The target is ApaG, a protein associated with Co2+ and Mg2+ efflux: MVQQVTNGIKISAKSTYNGILQQNNQLYYSFNYYISIENESQDTVKLTRRFWTIYDSLSNIDFVEGEGVVGQTPILRPKDQYTYRSNCFLSSTFGAMKGFYKMIDIHTQEEFLVAIPTFQLTTTPSLN

The starting binder is a nanobody, numbered sequentially along its chain: EVQLLESGGGEVQPGGSLRLSCAASGFTLSDTAMSWYRQAPGKQREWVSVILSSGSTRYAESVKGRFTISRDNAKNTLYLQMSSLRAEDTAVYYCAKRDEEDEVMRRYWGQGTLVTVKP

Backbone model:
Amino acid sequence: MVQQVTNGIKISAKSTYNGILQQNNQLYYSFNYYISIENESQDTVKLTRRFWTIYDSLSNIDFVEGEGVVGQTPILRPKDQYTYRSNCFLSSTFGAMKGFYKMIDIHTQEEFLVAIPTFQLTTTPSLN
Amino acid sequence: EVQLLESGGGEVQPGGSLRLSCAASGFTLSDTAMSWYRQAPGKQREWVSVILSSGSTRYAESVKGRFTISRDNAKNTLYLQMSSLRAEDTAVYYCAKRDEEDEVMRRYWGQGTLVTVKP
């Protein structure tokens, strides 16, 4: 699990390997990732967009963006927590994700970015 | 249905320029990240550039300073302006989108357009 705080918004991320999927004669490695968003600020904020950079160890980079997360644009009051799960498919056994959310302060209408810490996607558990 | 159609490839001398186009249909191009990829003979497909819905751009190190990604929202068309072309830029170029919300592995590609840089 990795964590990062931006403007009082704490993002925690972790992933788990979920097995192999074959589609169109192509093998993919499936990962679940779990995001926790905790508002440690005194402001009420709304998550409006997500941006992902996905690294695949075969030198591929992929970009995903969209409105909200898992079909939601959550509003977080001070001390609110929002958690969600989604997935990512790689063509290799190792990669990483990083990104950011666009948020808006409900009162001021100020937009700001909240960093998502880089987390690894791997089929290999701890090296020890 | 999402469709992407690349054009503008051809033969060019080293140091030359080309502008690639990608006509998009079935979605609004400016609402999502759009990317260019290329595949040289005998190599795996590699990422070249991306433009985000915000207009922010990023480039692979090998093309930074030589290639410019852009779009025309009225024509729903993505562009790649290539300059200072080198032999190693010879490849089939593809535009792509991935609109990943959940467990879907959808990536949409065009048929590609060939760029050949000859001495």

All structures and outcomes here are computed predictions, not measurements.

Problem: Binder D31, in CDR1, hydrogen bonds to target R49 through its backbone. What does D31E do?

Solution: Predicted binding is essentially unchanged, so the starting sequence remains the working design. Glutamate keeps the same bond, probably because a backbone contact depends little on side-chain length.

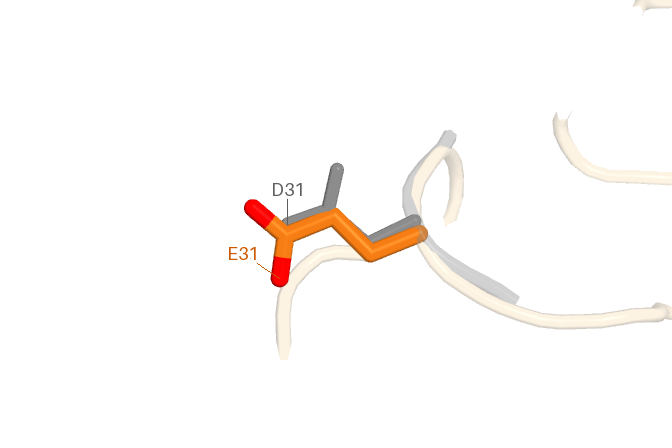
D31E, with the old side chain gray and the new one orange; target residues, blue in close-ups, are too distant to appear here. The close-ups each come from a single predicted structure, whose polar contacts are dashed; the text follows the consensus of the predictions, so the two can differ.

Problem: Binder A33 bonds through its backbone to target E65, which binder L52 grazes. Binder R98 lies against target V64 and forms a salt bridge with target D62. How does A33S + L52I + R98Q fare?

Solution: The predicted effect is negative. The pose shifts, serine adds contact with target F63, and isoleucine stays peripheral. Neutral glutamine keeps the packing but loses the salt bridge, a plausible cost that this trial cannot isolate.

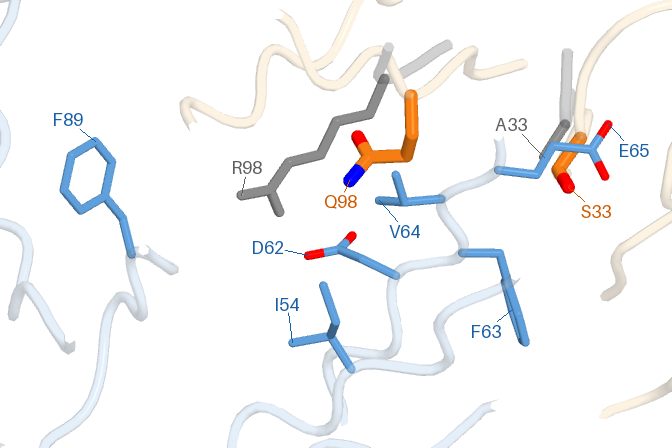
R98Q + A33S beside target D62, F63, V64 and E65.

Problem: Binder A33 carries just a methyl group beside its backbone bond to target E65. What happens with A33I?

Solution: The result is a large predicted loss, and the binder can no longer be placed reliably. There are no contacts to interpret, though a branched side chain may crowd this spot.

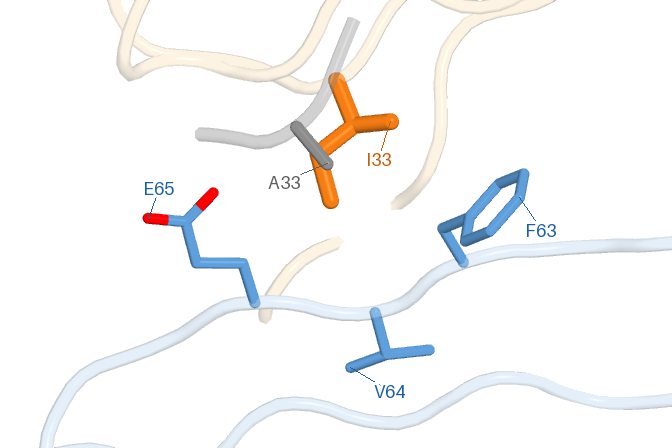
A33I with target F63, V64 and E65.

Problem: Binder R106, in CDR3, has no consistent contact with the target. What comes of R106F?

Solution: Predicted binding is improved, and R106F joins the working design. Phenylalanine rests against target Y28, and pairing these aromatic rings probably buries useful surface. The pose shifts, bringing binder R58 onto target F63 while breaking the salt bridge from binder R107 to target D62.

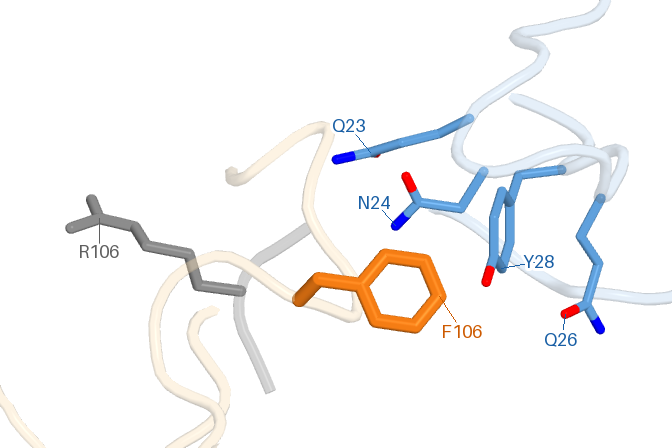
R106F near target Q23, N24, Q26 and Y28.

Problem: Binder L52 skims target E65, and binder R58 leans on target F63. Binder R98 touches target V64, pairs with target D62 and bonds to the backbone of target F89. What is the effect of L52F + R58K + R98Y?

Solution: This is a predicted gain, and all three replacements carry forward. Phenylalanine and lysine both contact target F63, while tyrosine hydrogen bonds to target D62. In the shifted pose, binder R107 regains its salt bridge to that aspartate. Added aromatic packing with the acid still paired may explain the gain, but no single replacement can claim it.

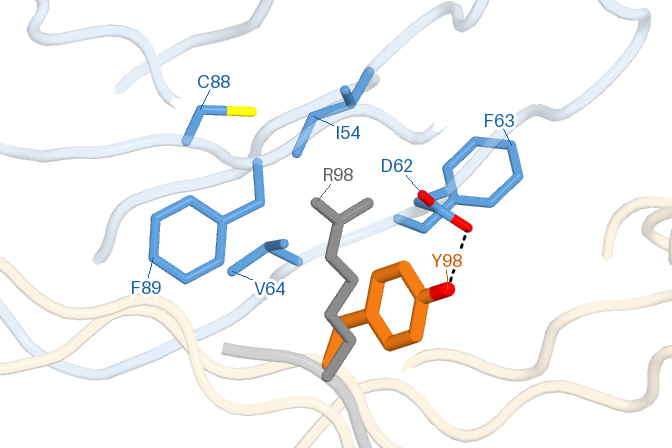
R98Y among target D62, F63, V64 and F89.

Problem: Binder A33 now only brushes target F63 and E65. How does A33K play out?

Solution: Predicted binding is reduced. Lysine forms a salt bridge with target D62 and bonds to the backbone of target F63. However, the binder moves, and its D31, T32 and V50 lose their respective contacts with target R49, E65 and F63. Accommodating the long side chain seems to cost more than the charge pair returns.

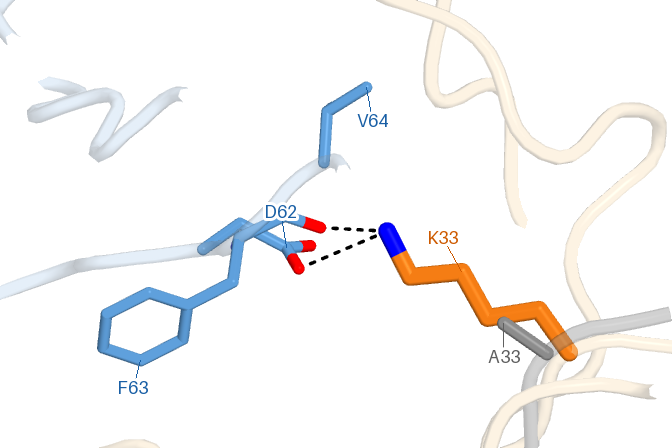
A33K with target D62, F63 and V64, the old binder laid onto the new pose.

Problem: Binder S53 hydrogen bonds to target E65, binder D99 has no stable partner, and binder E103 forms a salt bridge with target R85. What follows from S53T + D99P + E103D?

Solution: The predicted effect is strongly negative. Threonine keeps the bonds to target E65, but the shorter aspartate loses the salt bridge, and the shifted pose breaks hydrogen bonds from binder D31 and T32. Proline finds no partner and might distort CDR3 by restricting its backbone, though the causes cannot be separated.

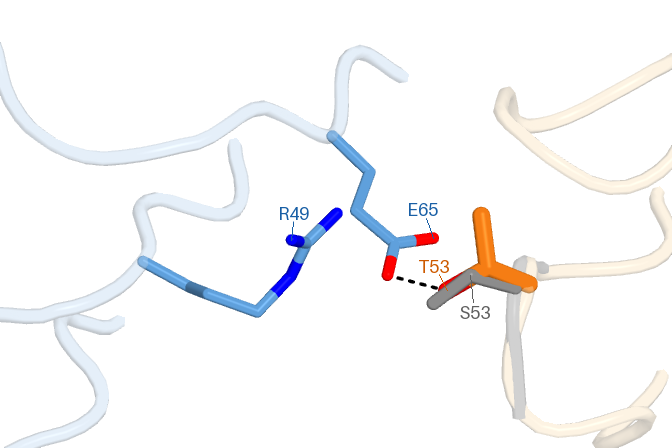
S53T beside target R49 and E65.

Problem: Binder T32 hydrogen bonds to the backbone of target E65, while binder D99 makes no lasting contact. What does T32R + D99T change?

Solution: The predicted effect is about neutral, and the working design stays. Arginine only grazes target E65, and threonine only grazes target R50. Binder A33 recovers its backbone bond to target E65, perhaps offsetting the bond lost next door.

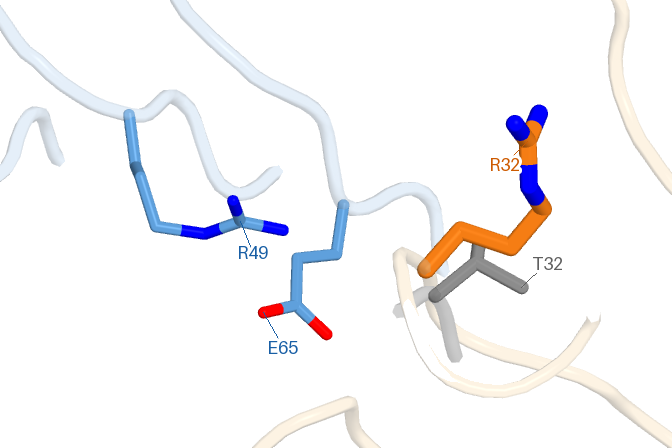
T32R with target R49 and E65.

Problem: The light contacts of binder A33 are with target F63 and E65. What if A33G removes its methyl group?

Solution: A predicted loss follows. Glycine no longer reaches target F63, and hydrogen bonds elsewhere rearrange, with binder Y37 losing the backbone of target I61. Taken with the earlier trials, this suggests that alanine fills a small space or steadies the backbone without crowding its neighbours.

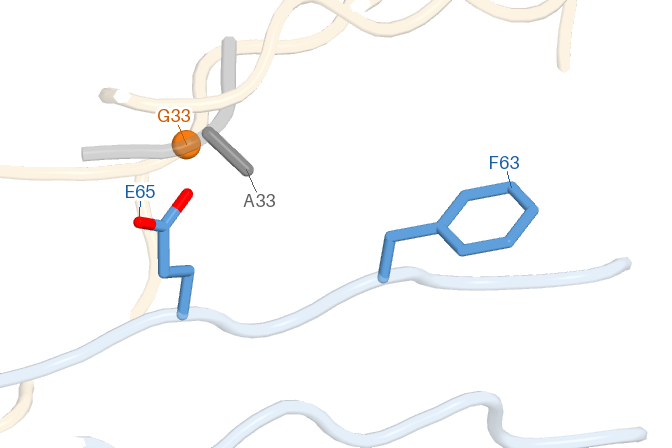
A33G next to target F63 and E65.

Problem: Binder E103 pairs its negative charge with target R85. How does the uncharged replacement E103Q compare?

Solution: Predicted binding is about the same, so the replacement is not kept. Glutamine gives up the salt bridge but lies against target V70 and bonds through its backbone to target S86 and N87. Either these contacts compensate, or the bridge contributes little.

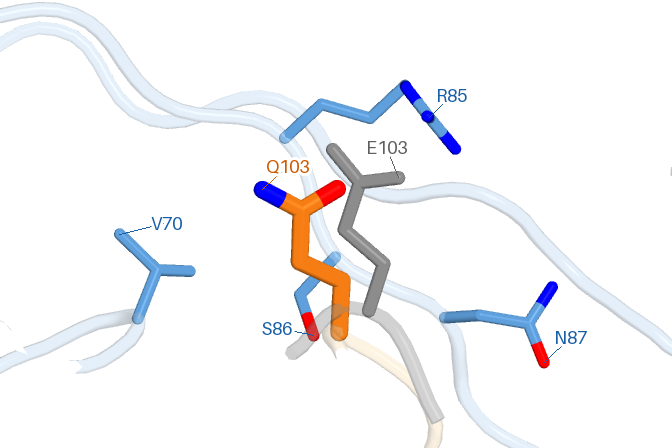
E103Q among target V70, R85, S86 and N87.

Problem: Binder F52 sits against target F63, and binder S53 holds target E65 through both backbone and side chain. What happens with F52L + S53K?

Solution: Predicted binding is sharply reduced, and no dependable pose emerges. Earlier designs tolerate leucine here, which casts suspicion on lysine without proving it responsible. Despite its complementary charge, it may be too long to replace serine's close hydrogen bond.

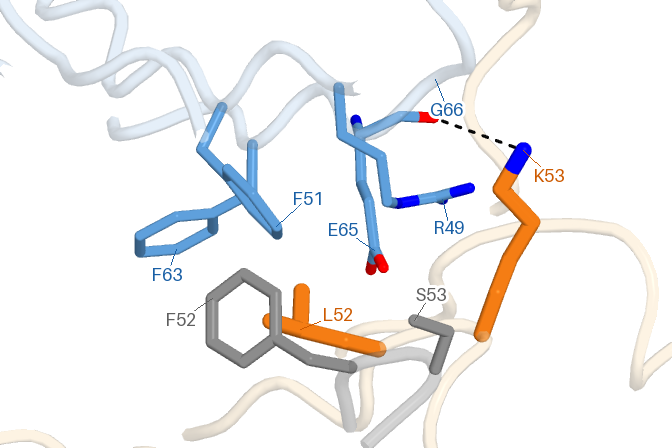
F52L + S53K near target R49, F51, F63 and E65.

Problem: Binder A33 lightly touches target F63 and E65. Binder E100 forms a salt bridge with target R50 and hydrogen bonds to target Y33 and S86, while binder R107 engages target D62 and the backbone of target F89. What does A33V + E100D + R107K do?

Solution: The combination brings a predicted loss. Valine packs against target F63, V64 and E65 in a shifted pose. The salt bridges survive, but the hydrogen bonds to target Y33, S86 and F89 disappear. Shorter reach in CDR3, crowding by valine, or both could be responsible.

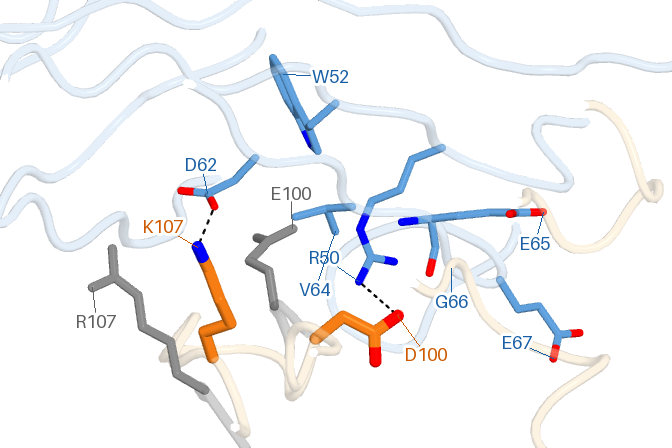
E100D + R107K with target R50, W52, D62 and V64.

Problem: The ring of binder F52 contacts target F63. What is the effect of F52E?

Solution: The predicted loss is large. Glutamate finds no lasting contact, and the binder adopts a different pose. A carboxylate is probably a poor partner for the nonpolar ring, and nearby target E65 may repel it.

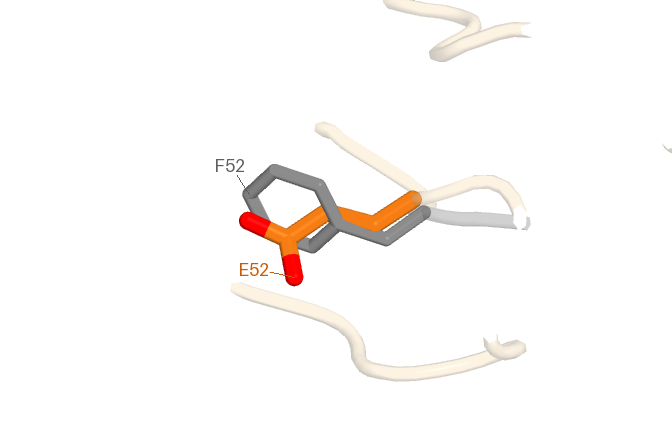
F52E, the old binder laid onto the new pose, with no target residue near enough to draw.

Problem: Binder E103 has its salt bridge to target R85, and binder V104 has no regular contact. How does E103G + V104S fare?

Solution: The predicted effect is positive, and both replacements enter the working design. The new residues only skim the target around its S86 and N87, while binder W47 gains a backbone bond to target N60. These contacts do not clearly explain the gain; smaller residues may let CDR3 settle more easily.

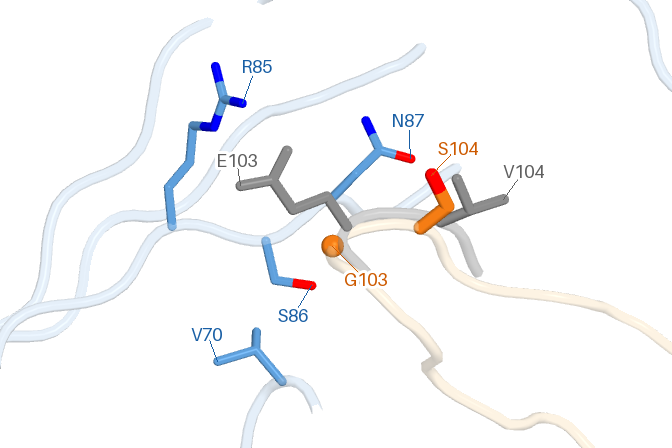
E103G + V104S beside target V70, R85, S86 and N87.

Problem: Binder V50 touches target F63, while binder Y98 hydrogen bonds to target D62 and rests on target V64. What comes of V50L + Y98N?

Solution: Predicted binding is greatly reduced. Leucine still meets target F63, but asparagine bonds to the target backbone at F63 and E65 instead of keeping tyrosine's contacts. As the pose shifts, binder F52 leaves target F63 and binder E100 loses its salt bridge to target R50. That disruption probably outweighs the new bonds, and either replacement could drive it.

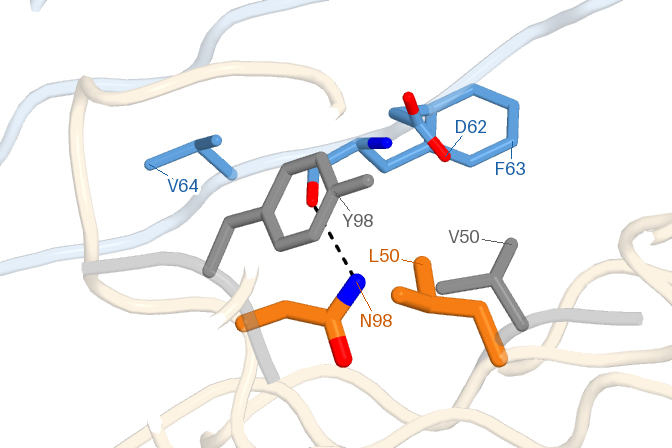
Y98N + V50L with target D62, F63 and V64.

Problem: Binder D31 still bonds to target R49 through its backbone. What does D31S do?

Solution: Predicted binding is effectively unchanged, and aspartate stays. Serine preserves the bond, as glutamate does, suggesting that this contact needs no negative charge.

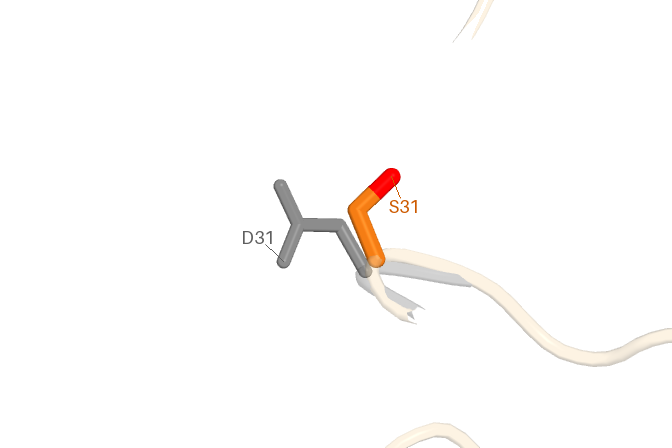
D31S, with no target residue close enough to show.

The best design carries L52F + R58K + R98Y + E103G + V104S + R106F, a large predicted gain over the start, with a moderately confident modelled interface: EVQLLESGGGEVQPGGSLRLSCAASGFTLSDTAMSWYRQAPGKQREWVSVIFSSGSTKYAESVKGRFTISRDNAKNTLYLQMSSLRAEDTAVYYCAKYDEEDGSMFRYWGQGTLVTVKP

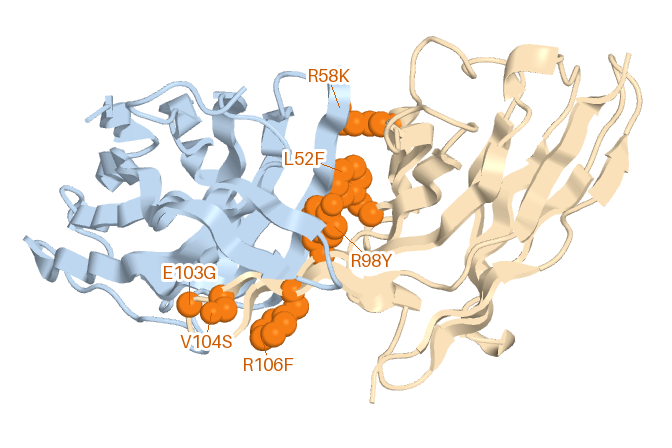
The final complex, with the target pale blue, the binder pale orange and side chains that differ from the start as orange spheres.

The predictions favor a binder that covers the target strand from N60 to E65. Target F63 takes aromatic and aliphatic packing from binder W47, V50, F52 and K58. The flanking acids take well-placed hydrogen bond donors: binder Y37 and Y98 for target D62, and the small binder S53 for target E65.

In the binder's CDR3, the favored design has E100 reaching target R50, Y33 and S86, nonpolar M105 against target I54, V64 and C88, and R107 bonding to the backbone of target F89. Small residues at binder positions 103 and 104 are favored as a pair. Phenylalanine is favored over arginine at binder position 106, although its contact with target Y28 is not a steady feature of the final model.

Binder position 31 tolerates glutamate or serine, whereas position 33 prefers alanine to glycine, isoleucine or lysine. The predictions argue against an acid at binder position 52 and, less certainly because they come in combinations, against lysine at 53, amides at 98 and proline at 99. Overall, they favor preserving close packing and hydrogen bonds along the strand over adding a salt bridge that displaces them.